# Nanobody variants against a DUF2203 protein

The target is a DUF2203 domain-containing protein from Verrucomicrobiota.

Target sequence: MAWRFRKHYTLAEARALLPQLRLWLGQLQRLRRDLASYEQSTEPHLIQGDDFGGGKVNQWIRNLSAFKELLEEFNQREIQIKDLDRGLVDFPAIQANREVFLCWEQHEDDITYWHDLESGFGGREKL

Starting nanobody, numbered sequentially along the chain: QVQLQESGGGLVQPGGSLRLSCAASRFSIMLADMSWVRQAPGEGREWVSDIRWQNGSTFYADSVKGRFTIARDNVKNTLYLLMDSLKSDDTAVYYCARRDSYSGRGSIRGLAHWGQGTQVTVSS

Structure prediction before any mutation:
């Protein structure tokens, strides 16, 4: 029986990542706001090479590149971002020979909840 | 403020193919879970497909699995539904939508921002 995820975390492994995840989630949230603000003020046709505000376009490109690089850190670690605004993430784990998620929101001091792959945040239970 | 505009519908023979487009504005589709939904005449809305923003994972209703492909172009900010091997049962208005609630994937629950729809008609 094949697992859905390639990486599975022990509670200790996931907890060790929290300081880094707090930084990365904060950066992702800031970049998302900056990208959304720029798109709201600028038409998409500027992407095709019409350069009337070079400094802002360059900053947008830098922000987009930084955002994609940070997403790759989560993707290669198989950390699931379930709600970026809340900083809600799930870590694949094994419990009783089954895949589950260790569940954490960035405002929480530590990882203290889990849930089935299908249940989501509302179905989470204490460890 | 979020806007979605579907296009690419039309009349096609059974066994044919069609590509639907959904142009997004005032948000980036690379930052949102996106869906296709359809509504056949006289019926409720039926979820068709999802694409996950974080990693591009795709999900399909059993009725379209193997025949339809959801895709996105982050540069053009456009969502696509590639439909192959079309059947008369696929006749419907097709909508794209943004999924604002992660719970409810695989259903119409959690979908918030809808386009106006594009008609697909499959007739012999």
């Amino acid at each position: 029986m094949a697992w859905r995820f390639r990486k599975h975390y022990t509670l200790a492994e996931a907890r060790a990542l929290l300081p880094q995840l707090r930084l990365w989630l904060g950066q992702l949230q800031r970049l998302r706001r900056d990208l959304a603000s720029y798109e709201q003020s600028t038409e998409p046709h500027l992407i095709q090479g019409d350069d009337f505000g070079g400094g802002k376009v360059n900053q947008w490109i830098r922000n987009l590149s930084a955002f994609k690089e940070l997403l790759e850190e989560f993707n290669q670690r198989e950390i699931q971002i379930k709600d970026l605004d809340r900083g809600l993430v799930d870590f694949p784990a094994i419990q009783a020979n089954r895949e589950v998620f260790l569940c954490w929101e960035q405002h929480e001091d530590d990882i203290t909840y889990w849930h089935d792959l299908e249940s989501g945040f509302g179905g989470r239970e204490k460890l | 403020q979020v806007q979605l505009q579907e296009s690419g519908g039309g009349l096609v023979q059974p066994g044919g193919s069609l590509r639907l487009s959904c142009a997004a504005s005032r948000f980036s589709i690379m930052l949102a879970d996106m869906s296709w939904v359809r509504q056949a005449p006289g019926e409720g809305r039926e979820w068709v497909s999802d694409i996950r923003w974080q990693n591009g994972s795709t999900f399909y209703a059993d009725s379209v699995k193997g025949r339809f492909t959801i895709a996105r172009d982050n540069v053009k900010n456009t969502l696509y539904l590639l439909m192959d091997s079309l059947k008369s049962d696929d006749t419907a208005v097709y909508y794209c939508a943004r999924r604002d609630s992660y719970s409810g994937r695989g259903s119409i629950r959690g979908l918030a921002h809808w386009g106006q729809g594009t008609q697909v008609t499959v007739s012999s």

Every structure here is modelled, and every verdict on binding is a prediction from those models, not a measurement.

## Arg26His/Trp53Ile/Gln54Leu

With Arg26His/Trp53Ile/Gln54Leu installed, the nanobody is predicted to be an inferior binder, and it has no reliable pose. In the starting design, CDR2's Trp53 lies against the target's hydrophobic patch of Phe67, Leu71, Ile81 and Leu84. Its neighbour Gln54 hydrogen-bonds to target Asn75 and the backbone of Ile79 and Ile81. Leucine cannot make those side-chain bonds, a plausible cost, though not an isolated one.

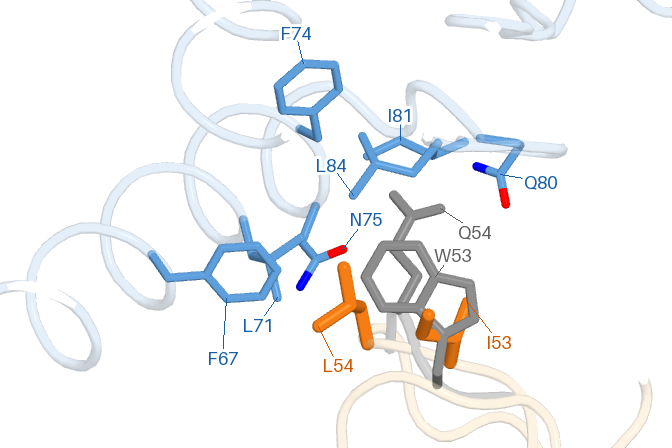
Gln54Leu and Trp53Ile laid onto the earlier pose near target Phe67, Asn75 and Ile81, with old side chains gray, new ones orange and target residues blue. Dashes in these pictures mark polar contacts in a single prediction; some don't hold up in repeat predictions, and the text doesn't count them.

## Asn55Leu

Introduced into the starting design, Asn55Leu impairs predicted binding. Asn55 in CDR2 only grazes target Asn75 and Gln80, yet the variant cannot be placed with confidence. Such light contacts do not explain the loss.

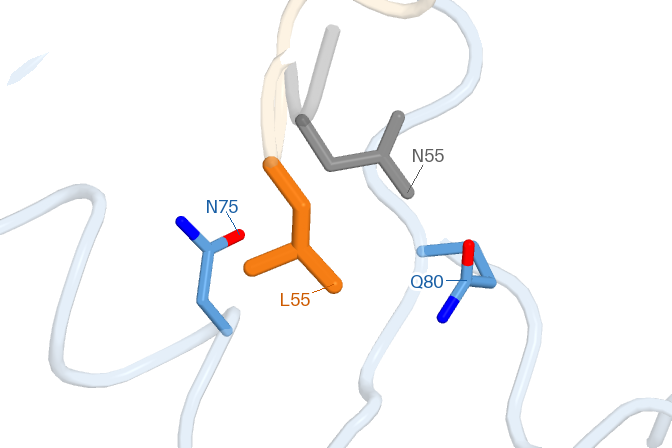
Asn55Leu beside target Asn75 and Gln80.

## Ser28Asp/Leu31Glu/Tyr102Arg

With Ser28Asp/Leu31Glu/Tyr102Arg in place, modelled binding is weaker than for the start, and the pose is uncertain. In CDR1, Ser28's backbone originally bonds to target Glu39, and Leu31 rests on target Arg32 and Phe67. CDR3's Tyr102 meets target Lys82. The changes may bring like charges together and bury a carboxylate.

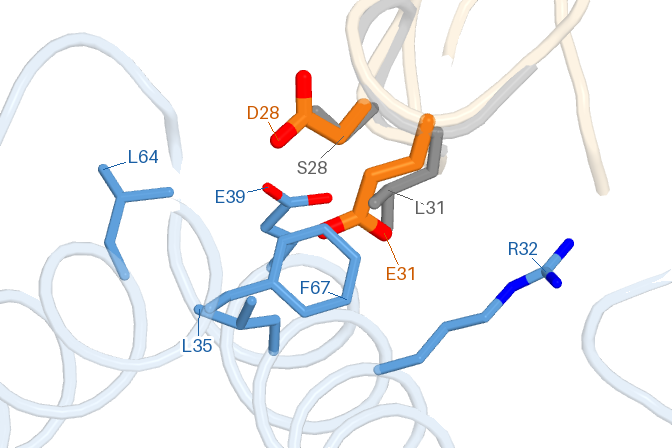
Leu31Glu and Ser28Asp laid onto the earlier pose near target Arg32, Glu39 and Phe67.

## Arg52Lys/Trp53Asp/Tyr102Phe

The Arg52Lys/Trp53Asp/Tyr102Phe variant is predicted to perform worse than the start. Without a dependable pose, we cannot tell whether lysine keeps Arg52's bond to the target Ile81 backbone, or phenylalanine the contact with target Lys82. I suspect Asp53 most, since its charge suits the hydrophobic patch poorly.

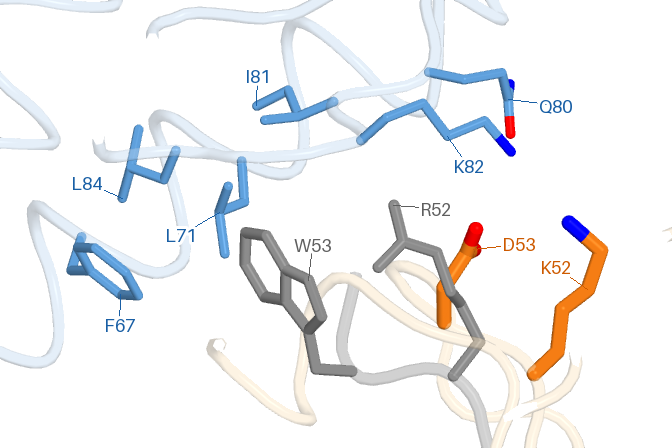
Trp53Asp and Arg52Lys near target Phe67, Leu71 and Ile81.

## Phe27Tyr/Trp53Arg/Tyr102Arg

Carrying Phe27Tyr/Trp53Arg/Tyr102Arg, the nanobody is expected to be a poorer binder than the start, again without a settled pose. Phe27 in CDR1 only brushes target Glu39. The likelier problems are the arginines, one facing the hydrophobic patch and the other the positive target Lys82.

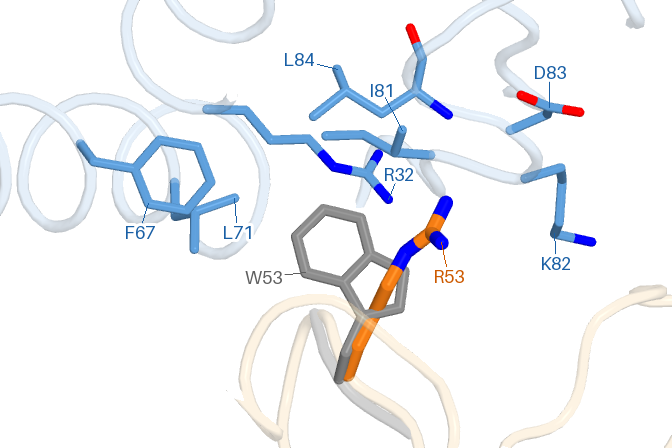
Trp53Arg laid onto the earlier pose near target Phe67, Leu71 and Leu84.

## Phe27Val/Arg52Lys/Asn55Asp

Introducing Phe27Val/Arg52Lys/Asn55Asp leaves predicted binding about the same, so the start remains the best design so far. Val27 still skims target Glu39, while Lys52 and Asp55 make no lasting contact. Gains elsewhere, including a bond from the binder's Leu31 backbone to target Arg32, may offset the lost bond to target Ile81.

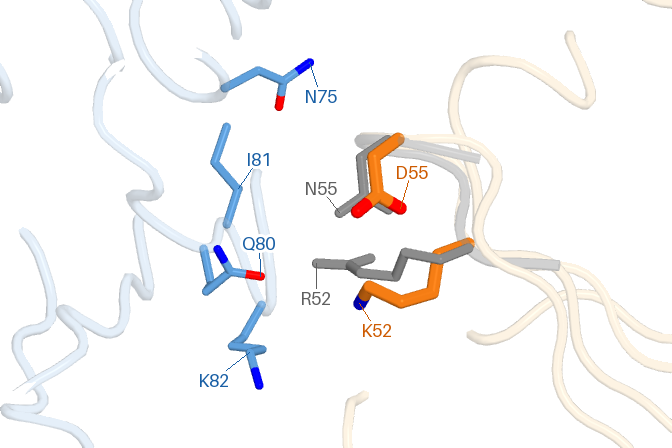
Arg52Lys and Asn55Asp near target Asn75, Gln80 and Ile81.

## Asn55Arg

With Asn55Arg in place, computed binding is weaker than for the start. The light touch on target Asn75 and Gln80 gives way to an unresolved pose. Since leucine also hurts and aspartate is tolerated in combination, this loop position may need a short polar side chain.

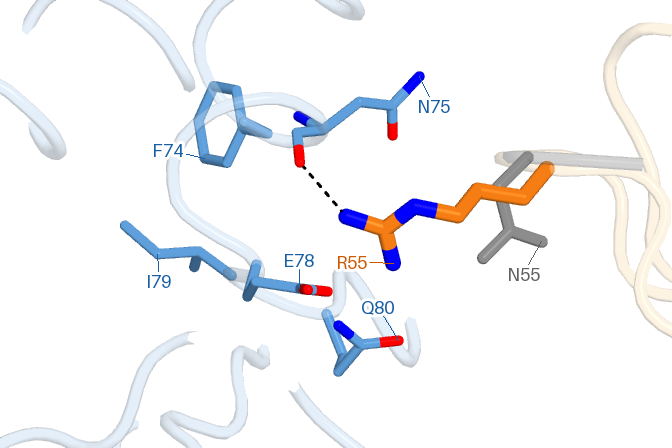
Asn55Arg near target Asn75, Glu78 and Gln80.

## Ala32Tyr

Against the target, the Ala32Tyr variant is predicted to perform far better than the start, and it becomes the best design so far. Alanine at this CDR1 position makes no stable contact, whereas tyrosine lies against target Arg32. An aromatic ring suits arginine's flat, charged end and may also steady the loop: the binder's Leu31 gains a backbone bond to that arginine and contact with target Leu35.

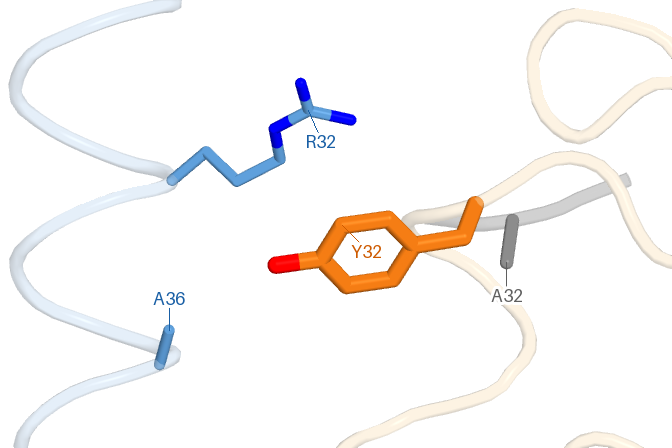
Ala32Tyr beside target Arg32 and Ala36.

## Phe27Val/Leu31Ile/Arg105Leu

With Phe27Val/Leu31Ile/Arg105Leu added, the Ala32Tyr design becomes a far inferior binder in the model. Val27 and Ile31 keep their predecessors' contacts, and CDR3's position 105 loses only a glancing touch on target Glu118. The damage may be indirect, since the binder loses Ser28's side-chain bond to target Glu39 and Tyr102's backbone bonds to target Asp83 and Arg86.

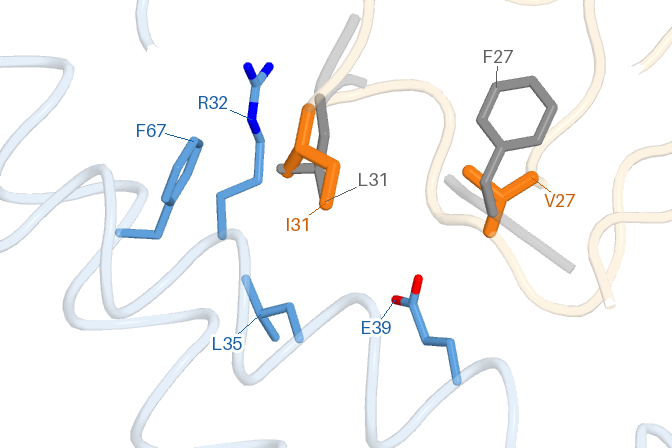
Leu31Ile and Phe27Val near target Arg32, Leu35 and Glu39.

## Arg52Lys/Asn55Phe/Arg105Leu

Introduced into the Ala32Tyr design, Arg52Lys/Asn55Phe/Arg105Leu severely impairs predicted binding, and no convincing pose emerges. Lys52 was tolerated earlier despite losing the bond to target Ile81. Suspicion therefore falls on a bulky Phe55 near target Asn75 and Gln80, and on Leu105, shared with the previous variant.

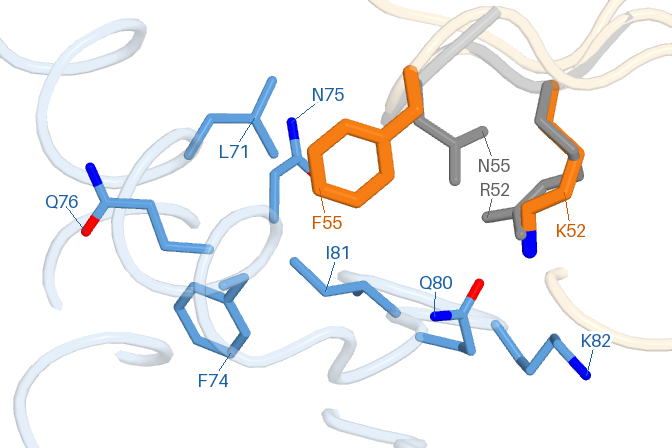
Asn55Phe and Arg52Lys laid onto the earlier pose near target Asn75, Gln80 and Ile81.

## Arg26Glu/Tyr32Phe/Asp100Glu

With Arg26Glu/Tyr32Phe/Asp100Glu in place, modelled binding is weaker than for the best design so far. Phe32 still rests on target Arg32, and CDR3's position 100 gives up only faint contacts with target Asp83 and Asp85. CDR1's losses may matter more: Arg26's bond to the target Gln40 backbone and Ser28's side-chain bond to target Glu39.

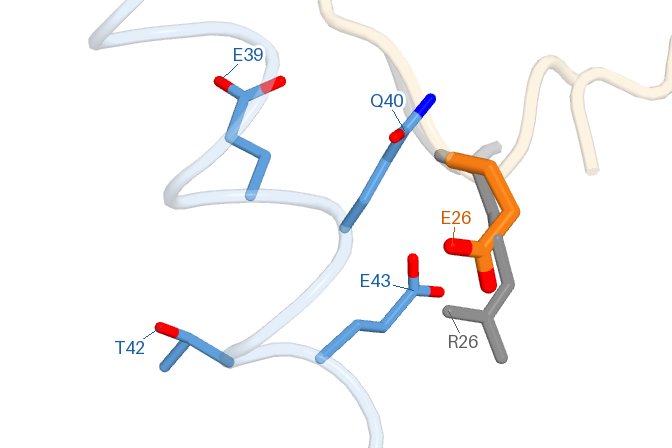
Arg26Glu near target Glu39, Gln40 and Glu43.

## Ser28Thr/Tyr32Arg/Arg52Gly

The Ser28Thr/Tyr32Arg/Arg52Gly variant is predicted to perform far worse than the Ala32Tyr design. Thr28 preserves the bonds to target Glu39, but the binder's new Arg32 sits close to the target's own Arg32, probably replacing favorable packing with repulsion. Gly52 cannot reach target Ile81, and the binder's Arg26 and Tyr102 lose hydrogen bonds too.

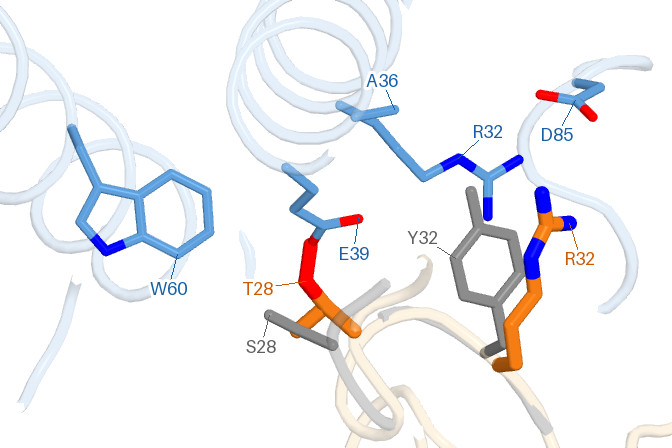
Ser28Thr and Tyr32Arg near target Arg32 and Glu39.

## Phe27Arg/Trp53Ile/Arg105Lys

With Phe27Arg/Trp53Ile/Arg105Lys installed, the nanobody is predicted to be a superior binder, and these changes join Ala32Tyr in the best design so far. Arg27 gains a backbone bond to target Glu39, whose charge it also complements. Ile53 retains only Phe67 of the target's hydrophobic patch, and Lys105 stays marginal at target Glu118. Arg27 looks the likeliest contributor, though no variant tests it alone.

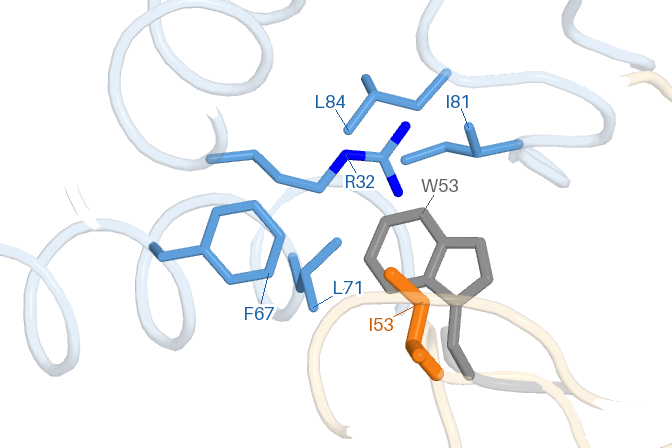
Trp53Ile near target Phe67, Leu71, Ile81 and Leu84.

## Tyr32Asp/Phe59Glu/Tyr102Glu

Introduced into this new design, Tyr32Asp/Phe59Glu/Tyr102Glu greatly impairs computed binding. Asp32 hardly reaches target Arg32, suggesting that opposite charge cannot substitute for a ring. CDR2's Glu59 loses a faint contact with target Arg4, and Glu102 meets the acidic target Asp83 instead of Lys82. The pose shifts, and the binder's Ile53 leaves target Phe67.

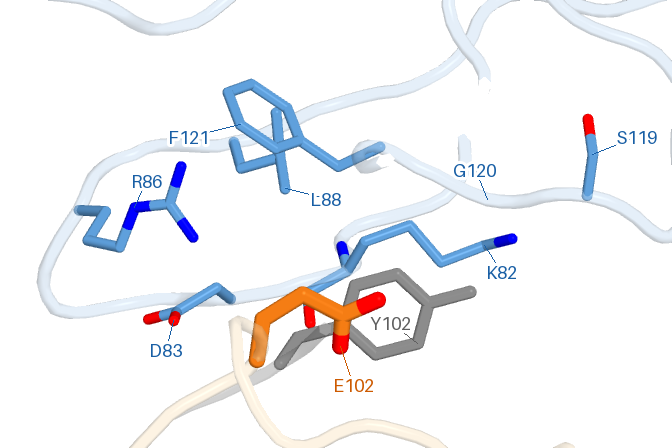
Tyr102Glu near target Lys82, Asp83 and Arg86.

## Ile53Phe/Ser57Glu/Lys105Arg

With Ile53Phe/Ser57Glu/Lys105Arg in place, predicted binding is stronger than for the best design so far, and all three changes are kept. Phe53 reaches beyond target Phe67 to Leu71, Ile81 and Leu84, as tryptophan did. In CDR2, Glu57 forms a salt bridge with target Arg4 where serine had no stable partner. Either could account for the gain, while the restored Arg105 makes no persistent contact.

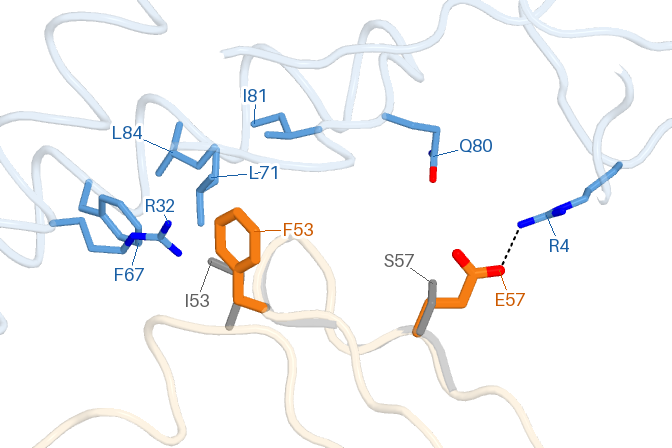
Ile53Phe and Ser57Glu near target Arg4, Phe67, Leu71 and Ile81.

## Leu31Trp

Against the target, the Leu31Trp variant is expected to perform worse than the best design so far. Tryptophan keeps target Arg32, Leu35 and Phe67, and trades Ala36 for Glu39, Trp60 and Leu64. Some backbone bonds appear elsewhere, but the binder's Phe53 loses target Ile81 and its Tyr102 loses target Asp83. The larger ring may win its contacts at the expense of the overall fit.

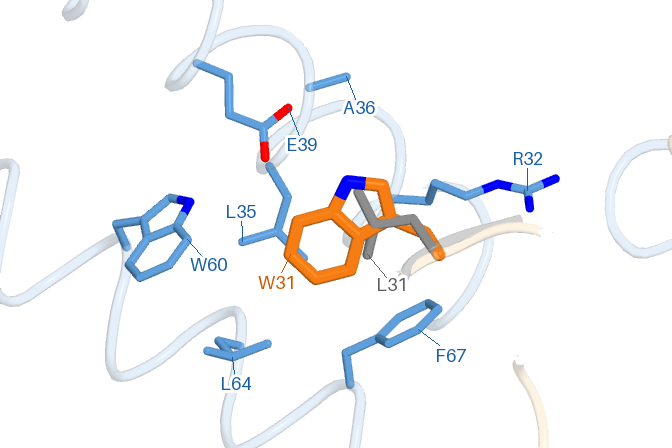
Leu31Trp among target Arg32, Leu35, Trp60 and Phe67.

## Phe27Arg/Ala32Tyr/Trp53Phe/Ser57Glu

The best design overall differs from the start by Phe27Arg/Ala32Tyr/Trp53Phe/Ser57Glu. It is predicted to bind far better, with a confidently modelled interface.

Final sequence: QVQLQESGGGLVQPGGSLRLSCAASRRSIMLYDMSWVRQAPGEGREWVSDIRFQNGETFYADSVKGRFTIARDNVKNTLYLLMDSLKSDDTAVYYCARRDSYSGRGSIRGLAHWGQGTQVTVSS

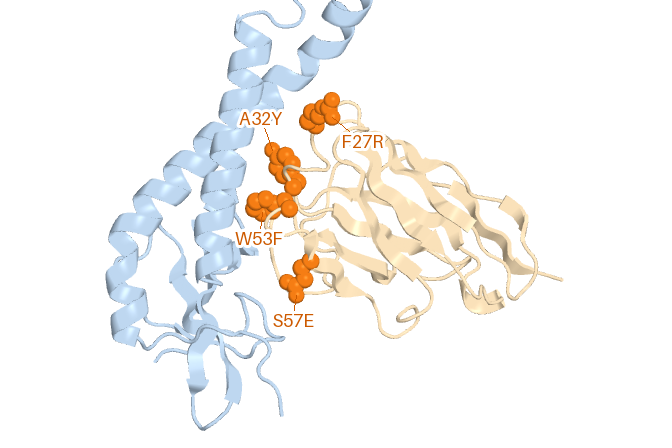
The final complex, with the target pale blue, the binder pale orange and side chains that differ from the start as orange spheres.

## What this target wants from a binder

In CDR1, the predictions favor tyrosine at position 32 against target Arg32, the only gain traced to a single change. Leucine is preferred at binder position 31, against target Leu35 and Phe67, and arginines at 26 and 27 appear to suit target Gln40 and Glu39.

In CDR2, they favor a hydrophobic, probably aromatic, residue at 53 to cover target Phe67, Leu71, Ile81 and Leu84. Around it, the binder's Arg52 and Gln54 bond to the target backbone, position 55 stays short and polar, and Glu57 pairs with target Arg4. CDR3 contributes Tyr102, against target Lys82, Asp83 and Gly120.

The predictions disfavor tryptophan at binder position 31 and long or hydrophobic side chains at 55. Charged residues at 31, 32, 53 or 102, and leucine at 105, also appear only in poorer variants, although always alongside other changes.